# Side-chain swaps in a minibinder against a Com family transcriptional regulator

The surface covered by the binder consisted mostly of loops, with exposed aromatic and aliphatic side chains lying beside backbone groups available for hydrogen bonding. It belonged to a Com family DNA-binding transcriptional regulator from unclassified Solirubrobacterales.

Target sequence: MTQRTMRRIREGEVPPDGGTAIQEDPGRPVFRGNGPNDYVCVECGNLLAAAMPAEYMNRKVRVRCGRCKTINVAVEEPGVDYAKAWRRKPVS

Starting minibinder, 88 residues: PSVEEIVDIYAEEYLRFVERQLEEKGTIDINEAAKVVESIAVEVYRLVGGNLDLSEDIMYETAKKASKINPKAWMFRVSVGEVIEKNQ

Modelled complex:
């Protein structure tokens, strides 16, 4: 499992089509997958998205931390094909 | 059914899935979400008579509608063509 720190949303940065996913229970991540990465809040380190494949966490993903209320944005990793998520086999 | 009706139906279906995940698990399982989105893509493709371009437009509008209602219901855009190839 690799821990990845999200970034703070910047002033004037607006979502094009949706809002921010609000973490209602600070003890539970908003999303859970079966990948290698845990995504944590930039300010307090709280777990926001657990076990995510990197390609699911593109720059459109925004989560407000349930613990410190910071709005976090996923940071895209170099070399990741963010269209790839739709090419995965449904079951191994 | 009209394009608007198809979008309404599947946005509602995806929203119900998200609500069920949150009620039962307190979190959204991305692998289950991906399976639901792929199932929707297959159904949409069939409803529009195999028109890939129209299917892609409908999937985009469906995701947009769902995410406006519940930001936790956003979904990655799918390549309908790749989903259909996988299911053949």
């Amino acid at each position: 499992m690799t821990q990845r720190t999200m970034r703070r949303i910047r002033e004037g940065e607006v979502p094009p089509d949706g809002g921010t996913a609000i973490q209602e229970d600070p003890g539970r991540p908003v999303f859970r997958g079966n990948g290698p990465n845990d995504y944590v809040c930039v300010e307090c380190g709280n777990l926001l998205a657990a076990a995510m494949p990197a390609e699911y966490m593109n720059r459109k993903v925004r989560v407000r931390c349930g613990r410190c209320k910071t709005i976090n944005v996923a940071v895209e990793e170099p070399g990741v094909d963010y269209a790839k998520a739709w090419r995965r086999k449904p079951v191994s | 059914p009209s394009v608007e009706e198809i979008v309404d139906i599947y946005a509602e279906e995806y929203l119900r899935f998200v609500e069920r995940q949150l009620e039962e698990k307190g979190t959204i399982d991305i692998n289950e979400a991906a399976k639901v989105v792929e199932s929707i893509a297959v159904e949409v493709y069939r409803l529009v008579g195999g028109n890939l371009d129209l299917s892609e437009d409908i999937m985009y509008e469906t995701a947009k509608k769902a995410s406006k209602i519940n930001p936790k219901a956003w979904m990655f855009r799918v390549s309908v063509g790749e989903v259909i190839e996988k299911n053949q």

All structures and binding effects described here were predicted by computation, and none was measured. Each round made one or two swaps in the parent, the best binder up to that point, and compared the variant with it.

## 1. T27Y+I30Y

Binder loop residue T27 hydrogen-bonded to the backbone of target P29 and V30, while I30, in binder helix 2, lay against target F31, M52 and Y56. T27Y+I30Y pushed predicted binding sharply downward. No reliable binding pose emerged. The rings may have crowded a close-fitting segment, although their effects could not be separated.

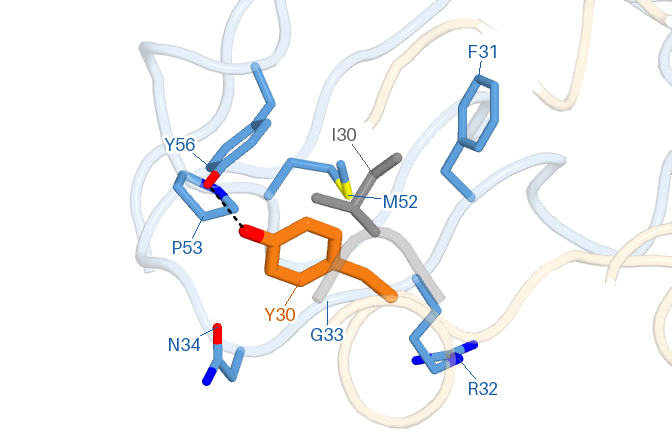
I30Y near target F31, M52 and Y56, with the old side chain in gray, the new one in orange and target residues in blue. Only one of the repeated predictions is pictured each time, with dashes for its possible hydrogen bonds; only those that persist from model to model count as bonds in the text.

## 2. F76P

F76, in the binder loop after helix 3, rested on target Y56. For the F76P variant, computed affinity declined steeply. The binder could not be placed with confidence. In this parent, losing the aromatic contact or restricting the backbone with proline may have unsettled the loop.

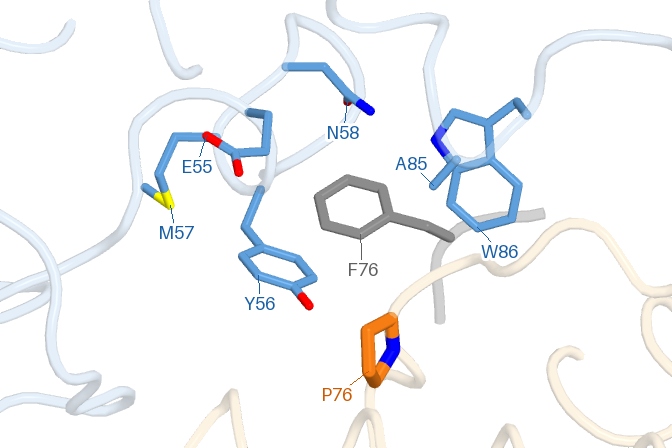
F76P with target Y56, A85 and W86.

## 3. T27D+M75W

Binder T27 bonded to the target backbone, whereas loop residue M75 only grazed target W86. In the model, T27D+M75W appeared to impair binding severely. The complex was poorly defined. A carboxylate facing backbone carbonyls could have been unfavorable, as could the added bulk of tryptophan.

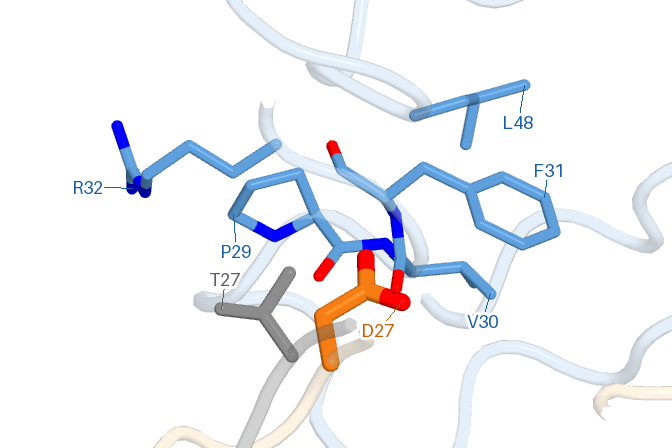
T27D, overlaid on the parent's pose, near target P29, V30 and R32.

## 4. K72W

Binder loop residue K72 lay along target A21, I22 and V30 and hydrogen-bonded to the I22 backbone. The predicted outcome for K72W was a loss of affinity. No dependable contacts could be assigned, but a rigid indole probably could not reproduce the fit and hydrogen bond of lysine.

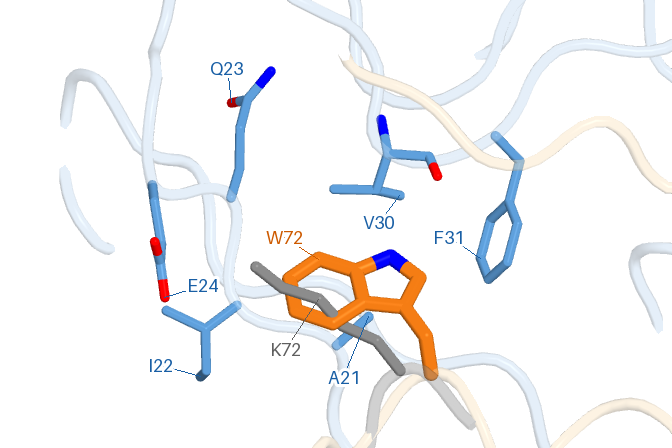
K72W with target A21, I22 and V30.

## 5. I28E+D29W

Binder loop residue I28 paired its backbone with those of target V30 and R32 and set its side chain against F31. Its neighbor D29 only brushed target R32. Introducing I28E+D29W gave much looser modelled binding. The pose was uncertain. Placing a charge against the target's phenyl ring was a plausible cause, though the tryptophan may have contributed.

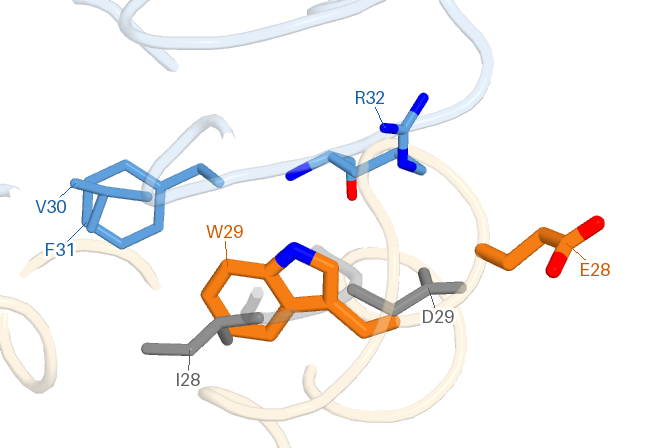
I28E+D29W, overlaid on the parent's pose, beside target V30, F31 and R32.

## 6. I30L+K72R

Binder I30 occupied the hydrophobic patch around target F31, and binder K72 reached the backbone of target I22. Following I30L+K72R, predicted binding was greatly reduced. No convincing complex was obtained. Both swaps preserved chemical class, which suggested that shape mattered at one or both positions.

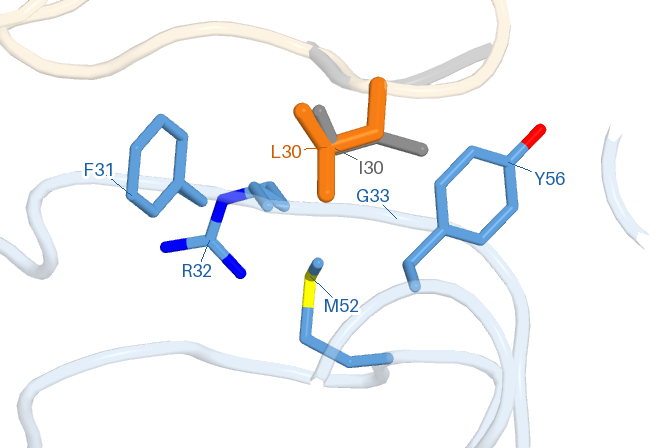
I30L, overlaid on the parent's pose, with target F31, M52 and Y56.

## 7. S67T+K86R

S67, in binder helix 3, made marginal contact with target G18, and K86, in binder helix 4, had no consistent partner. S67T+K86R moved expected binding downward. The pose became unreliable, a result that the sparse original contacts did not explain.

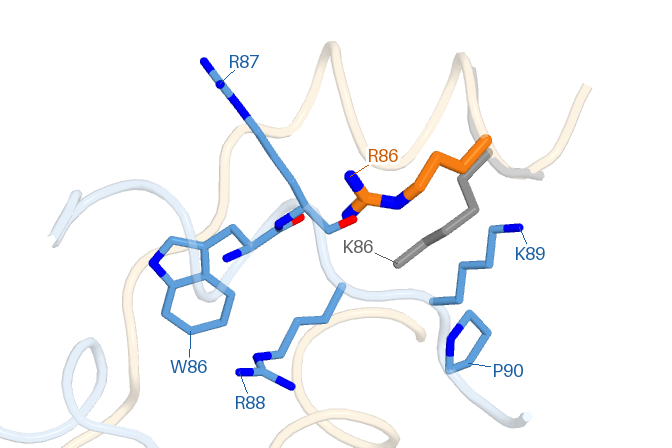
K86R, overlaid on the parent's pose, with target W86 through P90.

## 8. F76V+E82Y

Binder F76 contacted target Y56, while E82, in binder helix 4, made no lasting contact. For the F76V+E82Y variant, predicted affinity fell markedly. The binder's position was unresolved. Valine may have been too short to replace the ring, but an effect of the tyrosine could not be excluded.

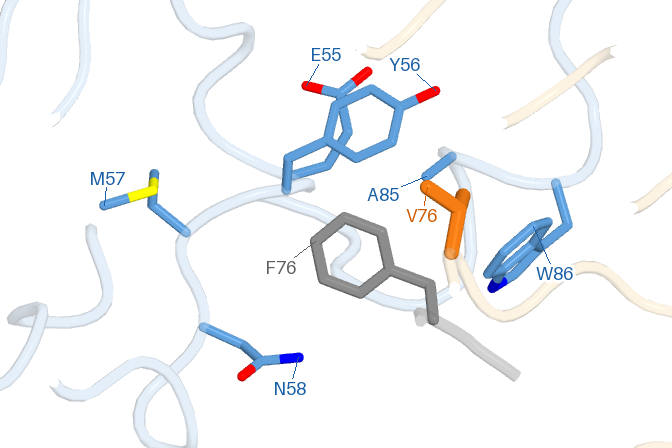
F76V, overlaid on the parent's pose, near target Y56 and W86.

## 9. R77H+E82D

Binder loop residue R77 lightly touched target W86, and binder E82 had no regular partner. R77H+E82D appeared to impair computed binding. No trustworthy pose was found, and the parent's contacts offered no clear reason. The starting design remained the parent.

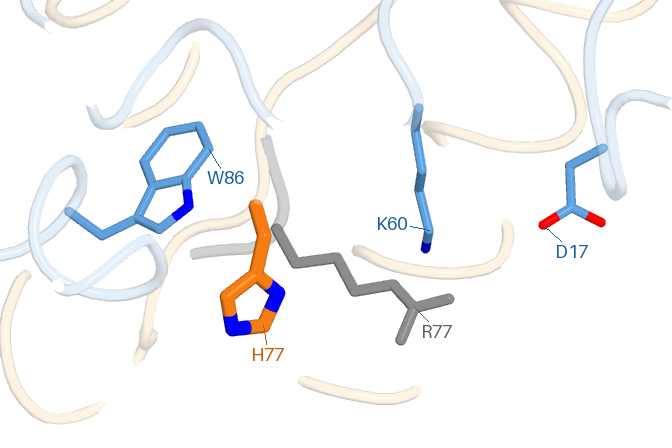
R77H, overlaid on the parent's pose, with target D17, K60 and W86.

## 10. K64V

K64, in binder helix 3, only just reached target D17. The predicted outcome for K64V was a large gain of affinity, and the variant became the parent.

V64 packed against target D17, and contacts grew elsewhere: binder I30 reached target P53, binder W74 reached target K60, and binder F76 reached target M52. Replacing a long, flexible cation with a compact nonpolar group may have let the binder settle more closely on a target rich in basic residues. The local contact alone seemed too modest to explain the gain.

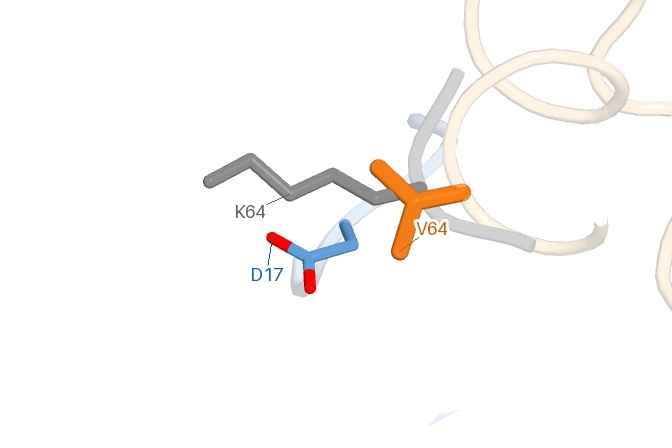
K64V beside target D17.

## 11. E56D+F76M

E56, in binder helix 3, had no stable contact, while binder F76 now lay against target F31, M52 and Y56. Introducing E56D+F76M gave looser predicted binding.

Binder D56 skimmed target R87, and M76 touched target Y56 and W86 but not F31 or M52. Binder Y60 and V78 both lost their packing with target W86, and V78 lost its backbone bond to target A85. Methionine may have filled this patch less well, although its effect was not isolated.

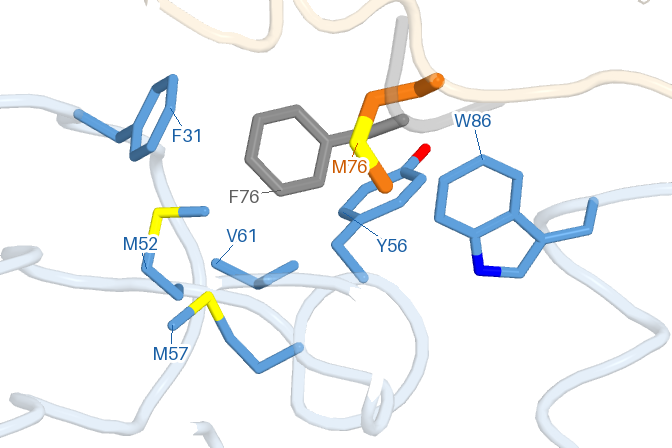
F76M with target F31, M52, Y56 and W86.

## 12. K72I

In this parent, binder K72 contacted target A21 and V30, bonded to the I22 backbone and formed a salt bridge with E24. Following K72I, modelled binding was strongly reduced.

I72 lay on target F31 instead, while binder I30 and F76 lost contact with that ring. Isoleucine has no side-chain hydrogen-bond donor, so it probably released the polar attachment and competed for the hydrophobic patch.

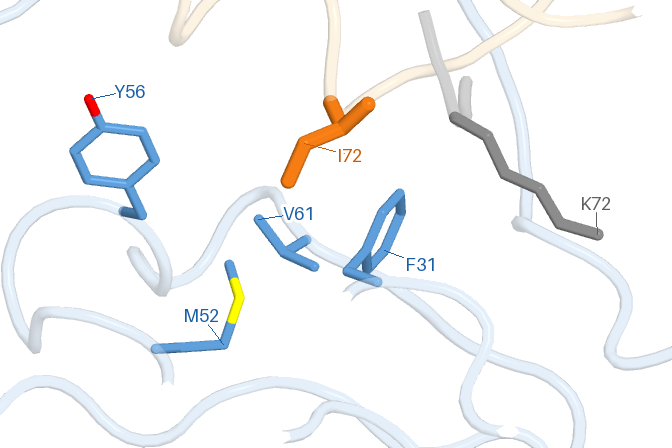
K72I, with the parent overlaid on the new pose, near target F31, M52, Y56 and V61.

## 13. I30Y+S67Y

Binder I30 was surrounded by target F31, R32, G33, M52, P53 and Y56, while binder S67 lay at the edge of target D17 and G18. I30Y+S67Y drove predicted binding far downward. No credible pose remained. As in round 1, tyrosine may have been too large for position 30, but it was never tested alone.

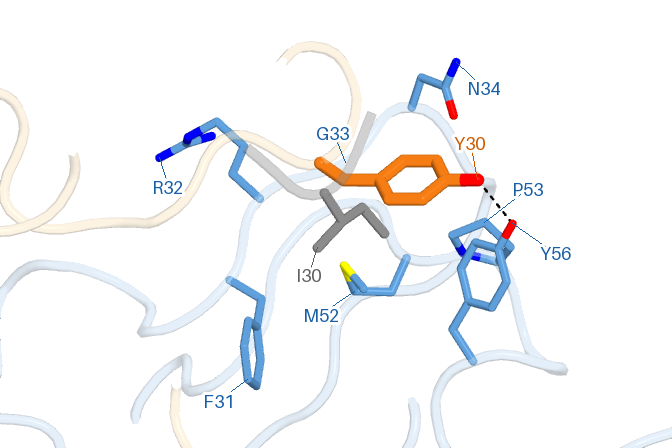
I30Y among target F31, M52, P53 and Y56.

## 14. I28D+S67Y

Binder I28 combined backbone pairing with a contact on target F31, and binder S67 was peripheral. For the I28D+S67Y variant, computed affinity dropped substantially. The complex could not be modelled reliably. The result echoed the acidic swap at position 28 in round 5, although S67Y, shared with round 13, could also have been responsible.

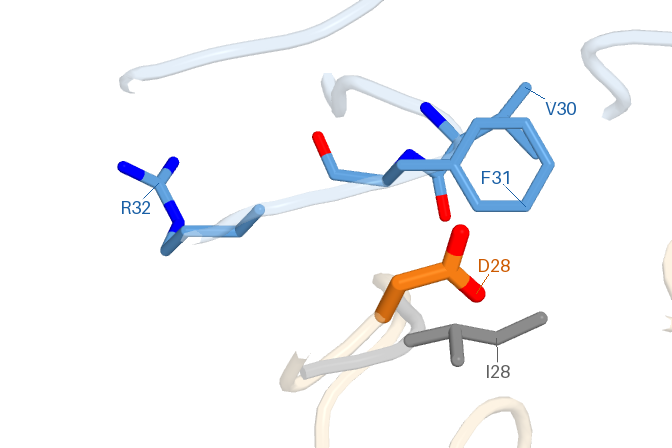
I28D, overlaid on the parent's pose, beside target V30, F31 and R32.

## 15. K25N+T27S

K25, in binder helix 1, bonded through its backbone to target R28, and binder T27 bonded to the backbone of target P29 and V30. K25N+T27S appeared to weaken predicted binding severely.

N25 kept the R28 bond, but S27 retained only the bond to P29. Farther away, binder V78 lost target A85 and W86, while binder R77 gained packing on W86. The threonine methyl may have helped orient the hydroxyl, although the lysine's charge was removed at the same time.

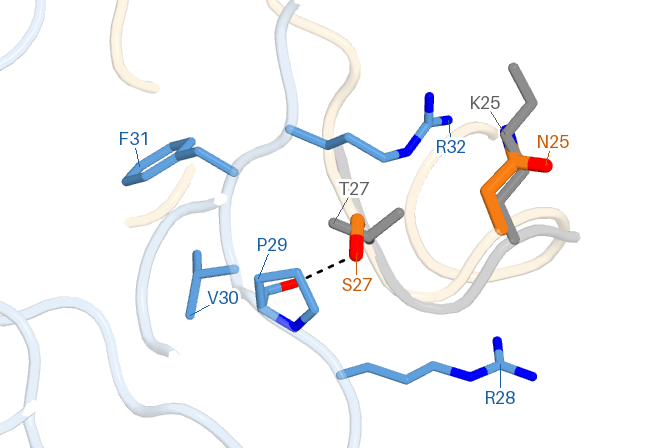
K25N+T27S with target R28, P29 and V30.

## 16. K72N+F76P

Binder K72 engaged target A21, I22, E24 and V30, and binder F76 covered target F31, M52 and Y56. The predicted outcome for K72N+F76P was a gain of affinity, and both swaps joined K64V in the parent.

N72 gave up the salt bridge but kept the bond to the target I22 backbone and packed against I22 and V30. P76 contacted target Y56 and W86. Binder W74 gained target F31, binder M75 paired backbones with target R87, and binder A63 moved from target W86 to R87. Binder N31 and Y60 lost packing on target N34 and W86, respectively.

Because F76P alone had been strongly unfavorable in round 2, proline's effect apparently depended on its surroundings. K64V, K72N or both may have allowed a loop arrangement that suited its rigid backbone.

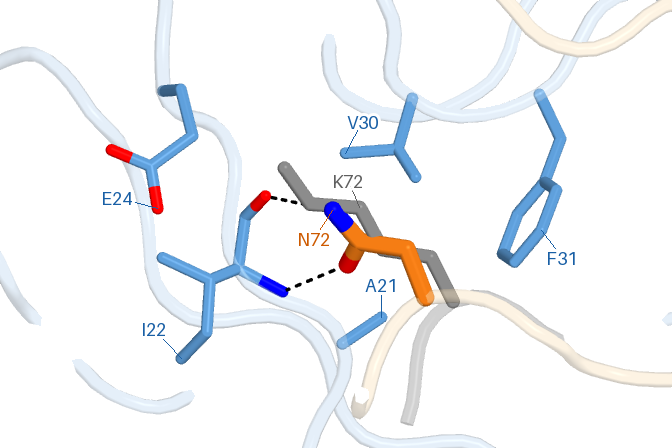
K72N with target I22, E24 and V30.

## 17. Y60D+E82S

Y60, in binder helix 3, lay against target R87, R88 and P90, while binder E82 still lacked a steady partner. Introducing Y60D+E82S gave tighter predicted binding, and both swaps were carried forward.

D60 formed salt bridges with target R87 and K89, whereas S82 made no persistent contact. Binder R77 gained a hydrogen bond to the target W86 backbone, and binder S67 lost its packing on target G18. Charge pairing with this basic stretch was the likeliest explanation, although neither swap was tested separately.

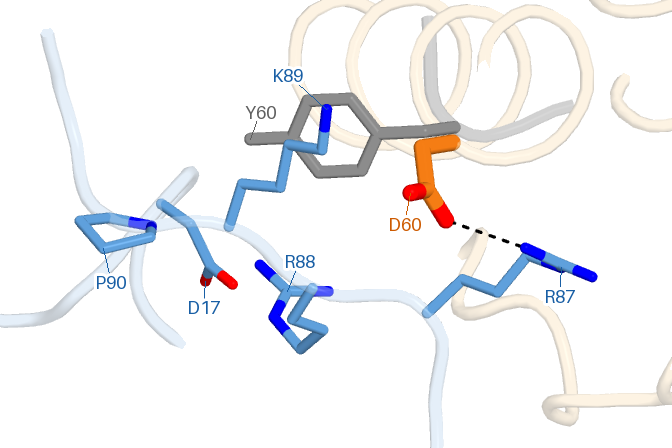
Y60D near target R87, R88, K89 and P90.

## 18. T27Q

Binder T27 still bridged the backbone of target P29 and V30. Following T27Q, expected binding was reduced.

Q27 kept the P29 bond, packed on target P29 and R32 and hydrogen-bonded to R32, but lost the V30 bond. Packing also disappeared between binder I30 and target P53, binder D60 and target K89, and binder P71 and target I22. The longer side chain probably made its new contacts at the expense of the overall fit.

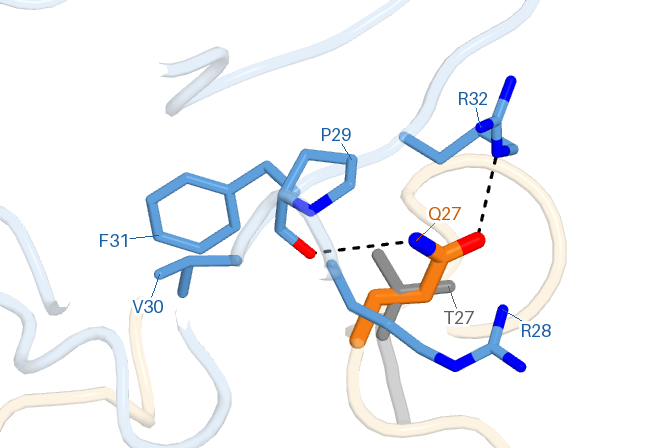
T27Q with target P29, V30 and R32.

## 19. W74Y

Binder loop residue W74 sat among target F31, K60, V61, W86 and R88. W74Y pushed predicted binding steeply downward.

Y74 kept target F31 and V61 and bonded to the backbone of target Y56, but the pose shifted. Binder I30 lost its packing on target F31, R32 and G33, and binder R77 approached the like charge of target K60. The smaller ring apparently could not span the target segments that the indole had joined.

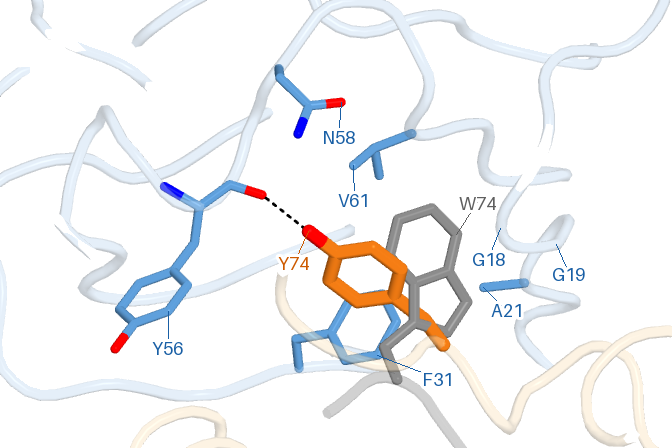
W74Y with target F31, Y56 and V61.

## Best design and interface preferences

The best design was the round 17 variant, carrying Y60D+K64V+K72N+F76P+E82S. It was predicted to bind far better than the start, with a confidently modelled interface.

Final sequence: PSVEEIVDIYAEEYLRFVERQLEEKGTIDINEAAKVVESIAVEVYRLVGGNLDLSEDIMDETAVKASKINPNAWMPRVSVGSVIEKNQ

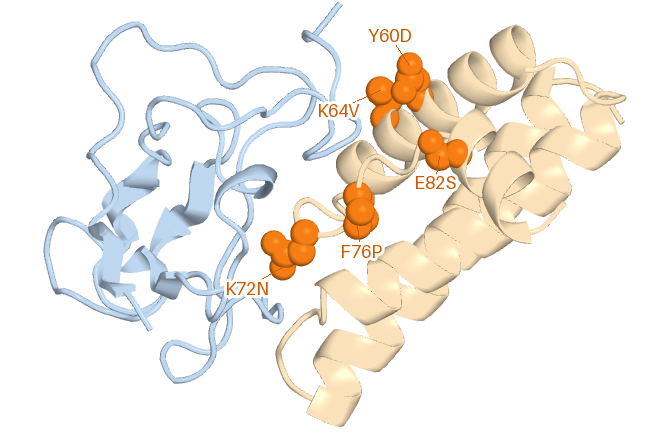
The final complex, with the target in pale blue, the binder in pale orange and side chains that differ from the start as orange spheres.

The predictions favored a binder that followed the backbone of target P29 to R32 and covered the hydrophobic patch of F31, M52 and Y56. This called for threonine at binder position 27 and isoleucine at 28 and 30. In the binder's other contact loop, they favored tryptophan at 74 and a side chain at 72 able to bond to the target I22 backbone, either lysine or asparagine. Proline at 76 was favorable only alongside V64 and N72. On binder helix 3, compact valine at 64 gave the clearest single gain, and it ended up against target K89, while aspartate at 60 complemented target R87 and K89.

The predictions disfavored variants with acids at binder position 28, tyrosine at 30, hydrophobic replacements at 72 or a smaller ring at 74, as well as every replacement tried at 27. The evidence at 28 and 30 came only from paired swaps. Across these closely fitted positions, keeping the chemical class of a side chain was no guarantee of keeping predicted binding.